Interviewer: The target is a thioredoxin family protein from Pseudomonas: MPIRDVSEAEFNRAMHLLGMPALLYVWAPWCAPCRLFSPIYQQTVTPFPGVAAFRINAASAPQIQTALNLATVPAVLAFNRDGKETGRFIGLKNGQQLHEWVLAHLTTPAPPSPR

The starting antibody Fv, numbered sequentially along each chain, is: VH: QVQLQQSDAELVKPGASVKISCKASGYNIAFRRLHWVKQKPEQGLEWIGYILLYFGLTKYNEKFKGKATLTADKSSSTAYMQLNSLTSEDSAVYFCKMGSYEYWGQGTTLTVSS VL: DIVMTQSQKFMSTSLGNRVSVTCKASQNIRNHLAWFQQKPGQSPKTLIYSASNRYSGVPDRFTGSGSGTDFTLTINNVQSEDLAEYFCQQYESLPLTFGGGTKLEIK

A model of the two together, with the target as the first chain:
């Protein structure tokens, strides 16, 4: 699924109309760790089926930061189909760590991995 | 754990309005949908609509547009449903419900009596 | 609107038996179906979500099955406390719609 860059209003509307689980990546232009994490989020999350994936610039999203009680970037939040937050993390993850985190926080059971 | 606490039972006269509250506690609720459901004996359950508590965005069942108005106070995490122009058809138990299937409030009985 | 039909309004059974409550949707709702239990004077309690997933705290004698349009709640080893009304609800699309309910009587 392509990742959507959203404004605050666009994200609110998307969550109002949400029909599947969602991920929100929160970044900022002054966030040096975000330069490292942004491509990881893009590459790791894009292949996931059945997930609405977003990224939002914290510099222009004060209501979202307040509503979600966010103080620090980079951050990723997961939501189920009903808009319930199912998890969050702050800081960096590598691609493997992010992949495992996303699987653990999807509310629709994925088929078991063969492993 | 979510808890939904509704306001007390109401006895009102036809033609009046009433405002029922539902306080959500224990959660970050920004994008959670709080639904309202009407239950009458013999007629079952009807969905009225929902509200996003923090952002105030609403959806209504067409049957209840003009009858019900949903609002919220984000600072207290409290949803409100106002019912207008009450008739005996509005006598029911009204529930708030968090999400599609998760938690139900205890219900608020509304009796509309001449 | 998606119509949810529970064709049996009343069912009677004995302790320890197995009973099945059925629910039909007027169109495909995938697995977006919940089952609720409601005892007199109480609010509904969630038993099953996503057609087959037991909600937290629900005994494993309650099982849900089906997809698409035909769904079943099965109660194995019926206990006296299972005397209640059982409703299905779809959440595939708005408006949310409910089955008419099935009242379970224990002989």
């Amino acid at each position: 699924m392509p990742i959507r860059d959203v404004s605050e209003a666009e994200f609110n509307r998307a969550m109002h109309l949400l029909g599947m689980p969602a991920l929100l990546y929160v970044w900022a232009p002054w966030c040096a760790p975000c330069r490292l994490f942004s491509p990881i989020y893009q590459q790791t999350v894009t292949p996931f089926p059945g997930v609405a994936a977003f990224r939002i610039n914290a510099a222009s999203a004060p209501q979202i930061q307040t509503a979600l009680n966010l103080a620090t970037v980079p951050a990723v939040l997961a939501f189920n189909r009903d808009g319930k937050e199912t998890g969050r993390f702050i800081g960096l993850k590598n691609g493997q760590q992010l992949h495992e985190w996303v699987l653990a926080h999807l509310t629709t059971p994925a088929p078991p991995s063969p492993r | 754990q979510v808890q939904l606490q509704q306001s007390d039972a109401e006895l009102v006269k036809p033609g009046a309005s009433v405002k029922i509250s539902c306080k959500a506690s224990g959660y970050n609720i920004a994008f959670r949908r709080l639904h309202w459901v009407k239950q009458k004996p013999e007629q079952g359950l009807e969905w009225i609509g929902y509200i996003l508590l923090y952002f105030g965005l609403t959806k209504y069942n067409e049957k209840f547009k003009g009858k019900a108005t949903l609002t919220a106070d984000k600072s207290s995490s409290t949803a409100y449903m106002q019912l207008n122009s009450l008739t005996s058809e509005d006598s029911a138990v009204y529930f708030c419900k968090m999400g599609s299937y998760e938690y139900w409030g205890q219900g608020t009985t509304l009796t509309v009596s001449s | 609107d998606i119509v949810m039909t529970q064709s049996q309004k009343f069912m009677s059974t004995s302790l320890g038996n197995r009973v099945s409550v059925t629910c039909k949707a007027s169109q495909n709702i995938r697995n977006h179906l919940a089952w609720f239990q409601q005892k007199p004077g109480q609010s509904p309690k969630t038993l099953i979500y996503s057609a087959s997933n037991r909600y937290s705290g629900v005994p494993d004698r309650f099982t849900g099955s089906g997809s698409g349009t035909d769904f079943t709640l099965t109660i194995n080893n019926v206990q006296s406390e299972d005397l209640a009304e059982y409703f299905c609800q779809q959440y595939e699309s708005l408006p949310l719609t409910f089955g008419g309910g099935t009242k379970l009587e224990i002989k």

Designer: All structures and outcomes here are computed predictions, untested by experiment.

Interviewer: Take VH I29K/R32Y. In CDR-H1, I29 has no stable contact, while R32 rests against target K84. What happens?

Designer: The predicted effect is positive, and this becomes the current lead. Y32 lies along target D82, G83 and K84, making a backbone-to-backbone hydrogen bond with G83. A ring probably suits this loop better than a positive charge beside lysine. K29 makes no steady contact, but its contribution cannot be separated.

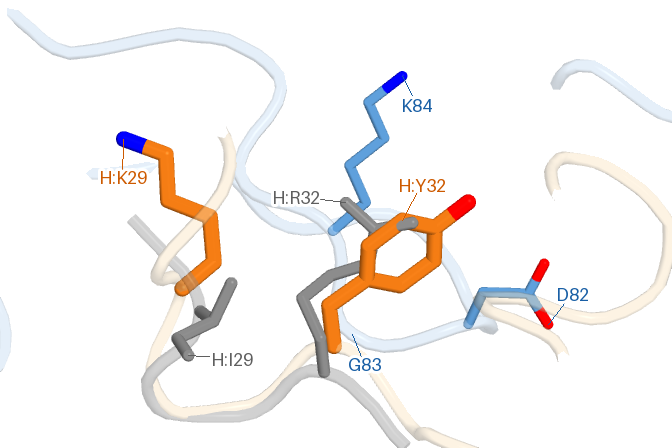
VH I29K/R32Y near target D82, G83 and K84, with old side chains gray, new ones orange and target residues blue. Here and below, any dashes link polar atoms that lie close in one sampled model; the text counts only contacts that most of the models share.

Interviewer: What about VH R33W/L57S? R33 hydrogen-bonds to the target backbone at M15, H16, L18, R81 and D82, and L57 touches N12 and H16.

Designer: It comes out far behind in the prediction, with no reliable placement on the target. Tryptophan probably cannot reproduce arginine's spread of hydrogen bonds, though shrinking L57 may also matter.

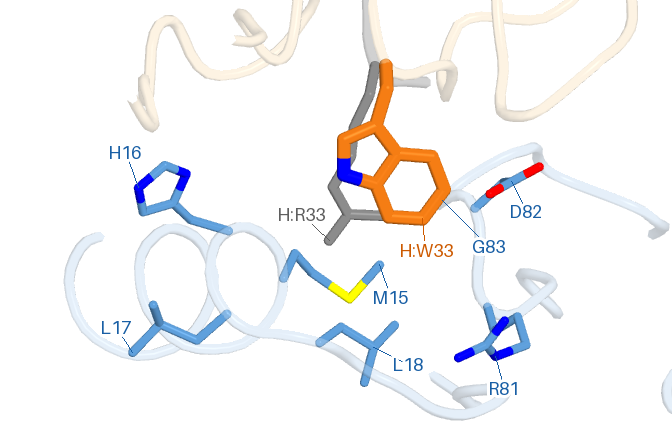
VH R33W overlaid on the lead's pose, near target M15, H16, L18, R81 and D82.

Interviewer: In VH L57N/S100Y, that leucine changes along with S100, which hydrogen-bonds to target D82 from CDR-H3.

Designer: The pair is predicted to be harmless but no better, so the lead stays. N57 hydrogen-bonds to target N12 and still touches H16. Y100 leans on R81 and D82, keeping the backbone bond to D82 but losing serine's side-chain bond. Gains and losses may cancel.

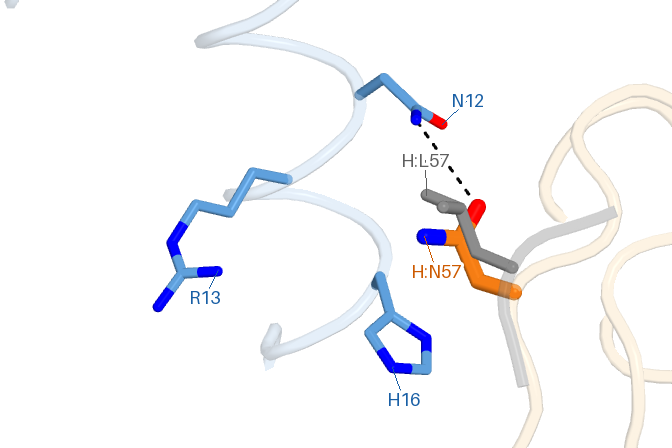
VH L57N beside target N12, R13 and H16.

Interviewer: How does VH L52H/VL A51Q fare? L52 sits against target H16, and A51 has no lasting contact.

Designer: The predicted effect is strongly negative, leaving the binding mode uncertain. A polar ring may fit poorly against H16, or glutamine may crowd CDR-L2.

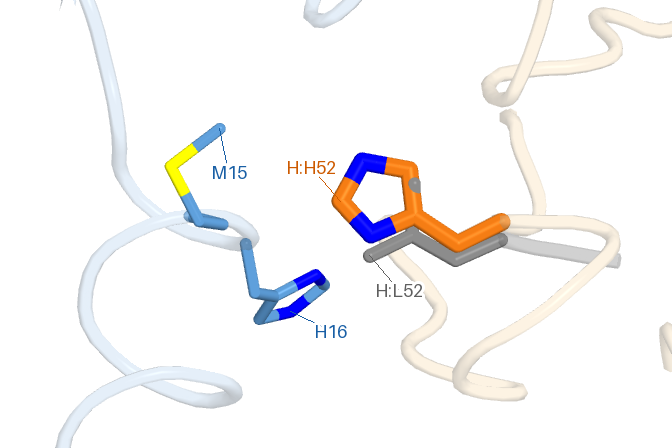
VH L52H overlaid on the lead's pose, near target M15 and H16.

Interviewer: VH Y32R/L57N restores the arginine where tyrosine lines target D82 to K84, and replaces the leucine touching N12 and H16.

Designer: This is predicted to be very harmful, and no convincing complex forms. Since L57N is tolerated alongside S100Y, losing Y32 is the likelier cause.

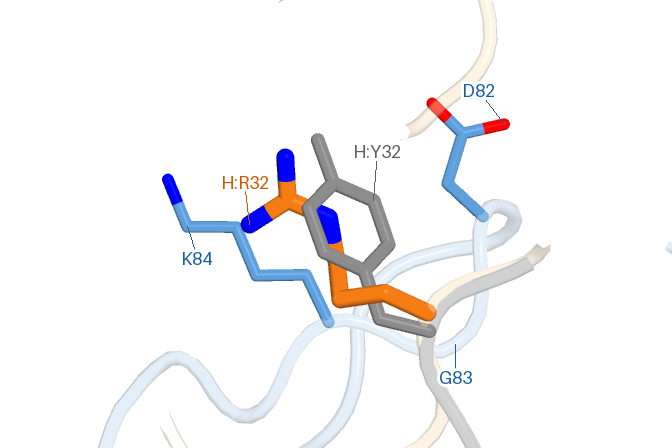
VH Y32R overlaid on the lead's pose, near target D82, G83 and K84.

Interviewer: And VH F31Y? The phenylalanine nestles among target F11, M15, L68, F79 and G83.

Designer: The modelled interface improves, and this variant is now the current lead. Y31 keeps those contacts and adds a hydrogen bond to target N12, although VH F55 loses touch with target I64. The ring apparently fills the hydrophobic patch while its hydroxyl finds a polar partner at the edge.

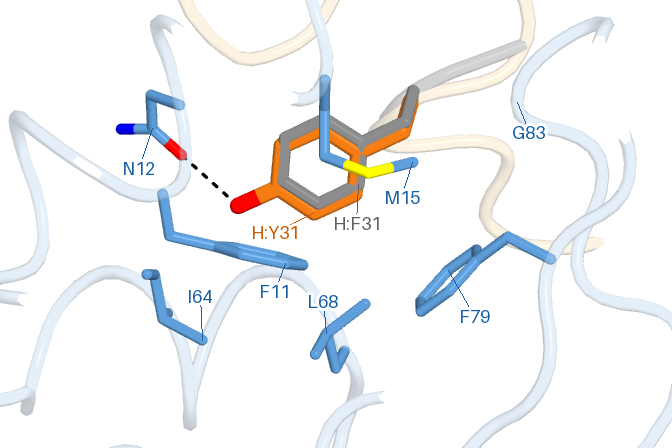
VH F31Y among target F11, N12, M15, L68 and F79.

Interviewer: VH G99S changes a CDR-H3 glycine that only grazes target D82.

Designer: It falls far behind in the prediction, without a dependable pose. So slight a contact doesn't explain that; the loop may need glycine's small size or backbone freedom.

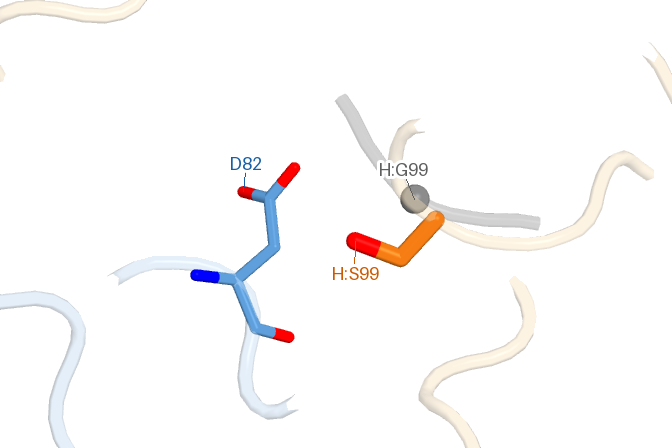
VH G99S overlaid on the lead's pose, near target D82.

Interviewer: What does VH Y101K do? That tyrosine also just brushes target D82.

Designer: The modelled interface deteriorates sharply, and the placement becomes unreliable. Again the contacts say little. The ring may support CDR-H3, or lysine may be unwelcome near target K84.

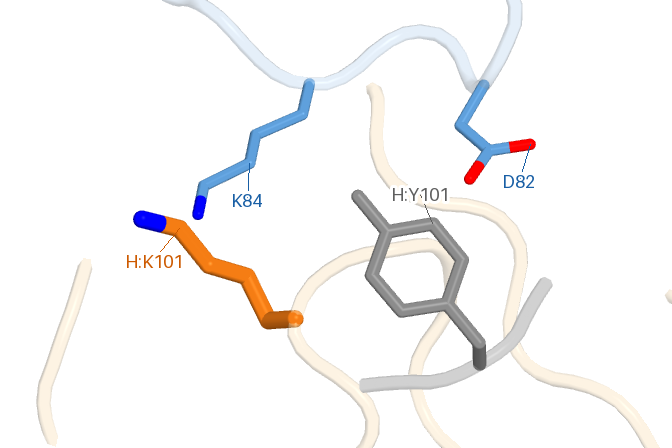
VH Y101K overlaid on the lead's pose, near target D82 and K84.

Interviewer: In VH R33I/Y50L, both original residues hydrogen-bond to the backbone of target H16, and Y50 also presses against that residue.

Designer: The predicted effect is heavily negative, with no clear docking arrangement. Neither new side chain can donate a hydrogen bond, which plausibly leaves that backbone without partners.

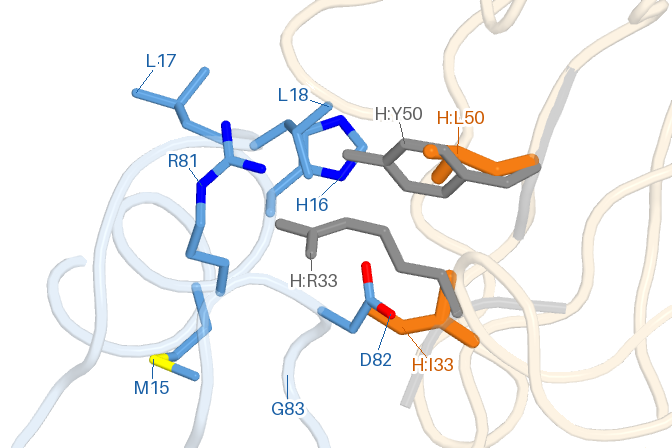
VH R33I/Y50L overlaid on the lead's pose, near target M15, H16 and L18.

Interviewer: Consider VH Y54E/VL L94F. Y54 covers target A67, while L94 makes no steady contact.

Designer: The pair is predicted to be very harmful, and no trustworthy pose emerges. A carboxylate seems a poor cover for alanine, though a bulkier residue in CDR-L3 could share the blame.

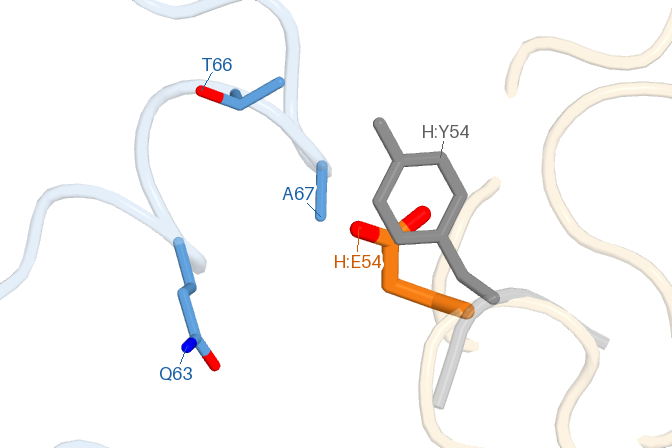
VH Y54E overlaid on the lead's pose, near target Q63, T66 and A67.

Interviewer: What of VH L52P/VL Y91N? L52 touches target H16, and the backbone of Y91 hydrogen-bonds to R81.

Designer: It comes out far behind in the prediction, and the pose shifts. N91 keeps the bond to R81, but P52 leaves H16. VH R33 gains contact with D82 while losing its H16 bond, VH Y54 leaves A67, and VH L57 leaves N12. Proline may distort CDR-H2, though the VL change could contribute.

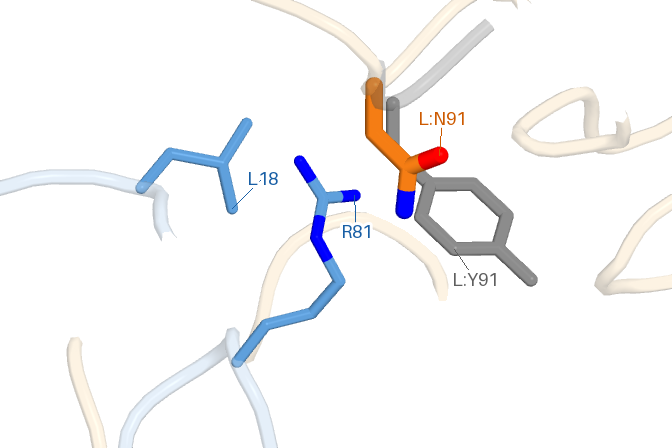
VL Y91N near target L18 and R81.

Interviewer: VH R33L/VL H32E replaces the arginine bonded to target H16's backbone and the histidine lying against R81.

Designer: The modelled interface deteriorates badly, with no settled position on the target. Glutamate might complement R81, but any benefit is apparently outweighed, perhaps because leucine cannot make R33's hydrogen bond.

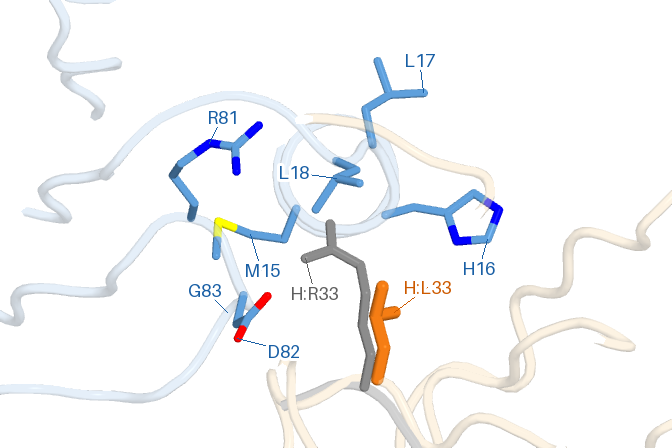
VH R33L overlaid on the lead's pose, near target H16, R81 and D82.

Interviewer: And VH R33K/VL H32A, at those same positions facing target H16 and R81?

Designer: The predicted effect is negative, though less severe. K33 only skims its target neighbors and A32 hardly reaches R81, while VL E92 gains a salt bridge to R81. Positive charge alone seems not to replace arginine's broad hydrogen-bonding head, but the lost histidine confounds the comparison.

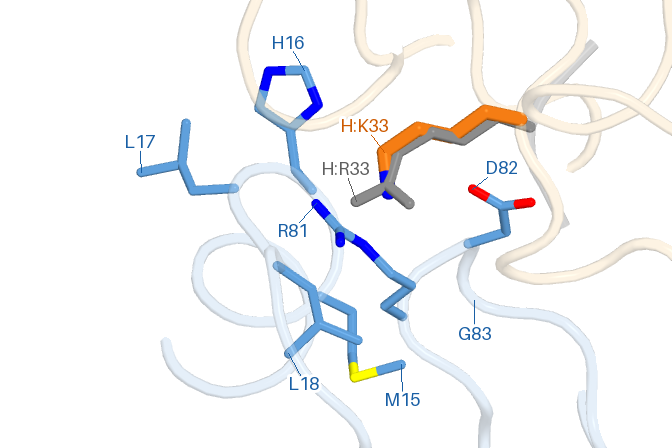
VH R33K near target M15, H16, L18, R81 and D82.

Interviewer: VH L57K/VL Y91F alters the leucine against target N12 and H16 and the tyrosine whose backbone bonds to R81.

Designer: This is predicted to be very harmful, yielding no credible pose. Lysine may suit the surface by H16 poorly. Phenylalanine could keep a backbone bond, so any cost of losing the hydroxyl isn't evident from the contacts.

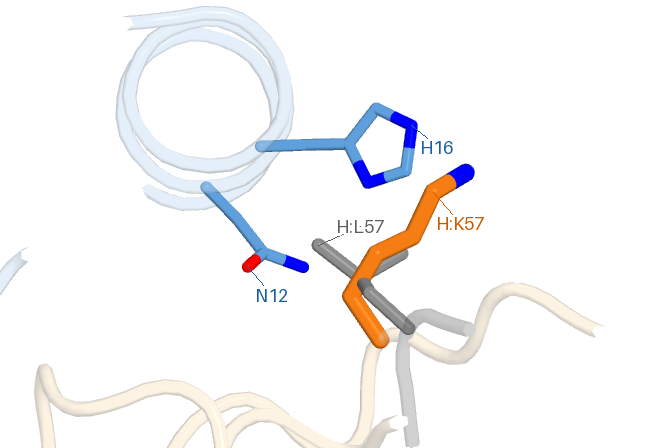
VH L57K overlaid on the lead's pose, near target N12 and H16.

Interviewer: How about VH Y50N/VL L94D? Y50 touches target H16 and bonds to its backbone, while L94 has no stable contact.

Designer: The pair comes out ahead in the prediction and becomes the current lead. N50 hydrogen-bonds to H16. VH R33 now lies against H16 and D82 and forms a salt bridge with D82, while VH T58 loses a backbone bond to H16. The smaller asparagine may give R33 room. D94 makes no steady contact, yet an indirect contribution remains possible.

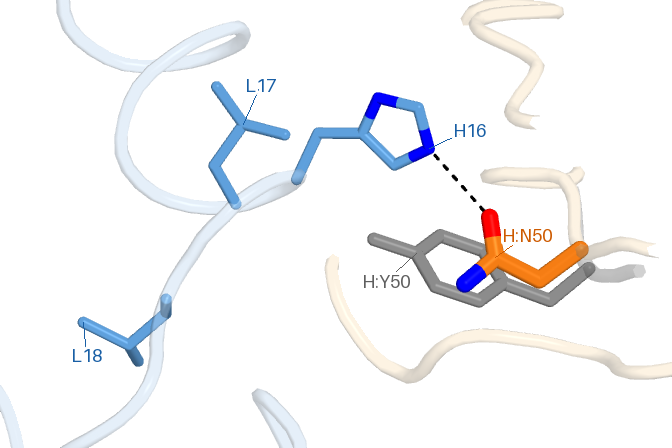
VH Y50N beside target H16, L17 and L18.

Interviewer: What happens with VH N50I, replacing the asparagine that hydrogen-bonds to target H16?

Designer: The modelled interface deteriorates, so N50 stays. I50 scarcely reaches H16, and VH R33 loses its hold on M15 and H16. Gains elsewhere, including VH T58's restored bond to H16, don't compensate. Position 50 seems to need a hydrogen-bonding side chain, which both tyrosine and asparagine offer.

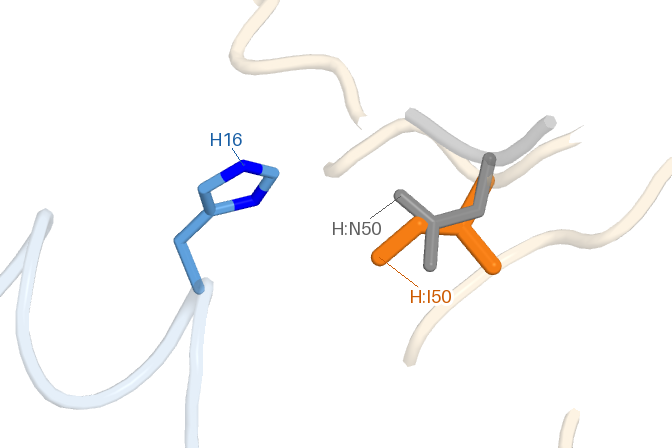
VH N50I beside target H16.

Interviewer: Which design is best overall?

Designer: The one carrying VH I29K/F31Y/R32Y/Y50N and VL L94D. It comes out far ahead of the start, with a confidently predicted interface: VH: QVQLQQSDAELVKPGASVKISCKASGYNKAYYRLHWVKQKPEQGLEWIGNILLYFGLTKYNEKFKGKATLTADKSSSTAYMQLNSLTSEDSAVYFCKMGSYEYWGQGTTLTVSS VL: DIVMTQSQKFMSTSLGNRVSVTCKASQNIRNHLAWFQQKPGQSPKTLIYSASNRYSGVPDRFTGSGSGTDFTLTINNVQSEDLAEYFCQQYESDPLTFGGGTKLEIK

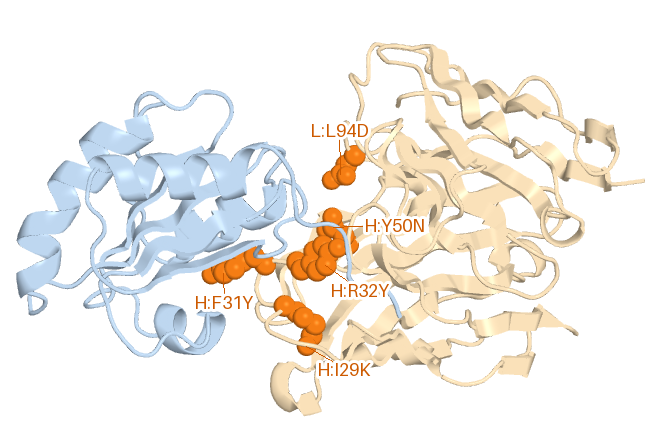
The whole final complex, with the target pale blue, the binder pale orange and side chains that differ from the start as orange spheres.

Interviewer: What does this target want from a binder?

Designer: The predictions favor tyrosine at VH 31, covering target F11, M15 and L68 while bonding to N12, and tyrosine at VH 32 along D82 to K84. They favor arginine at VH 33, linking the backbone around H16 to D82; every variant replacing it falls behind, though always with another mutation present. Around target H16, they favor asparagine at VH 50 and leucine at VH 52, with leucine or possibly asparagine at VH 57. VH Y54 covers A67, VH S100 and E102 engage D82 and K84, and VL H32 and the backbone of VL Y91 and E92 hold R81.

They argue against hydrophobic replacements at VH 33 and 50 and, less certainly, against positive charge at VH 32 or 57 and negative charge facing A67. They also favor keeping VH G99 and Y101, where mutation is costly despite minimal contact with the target.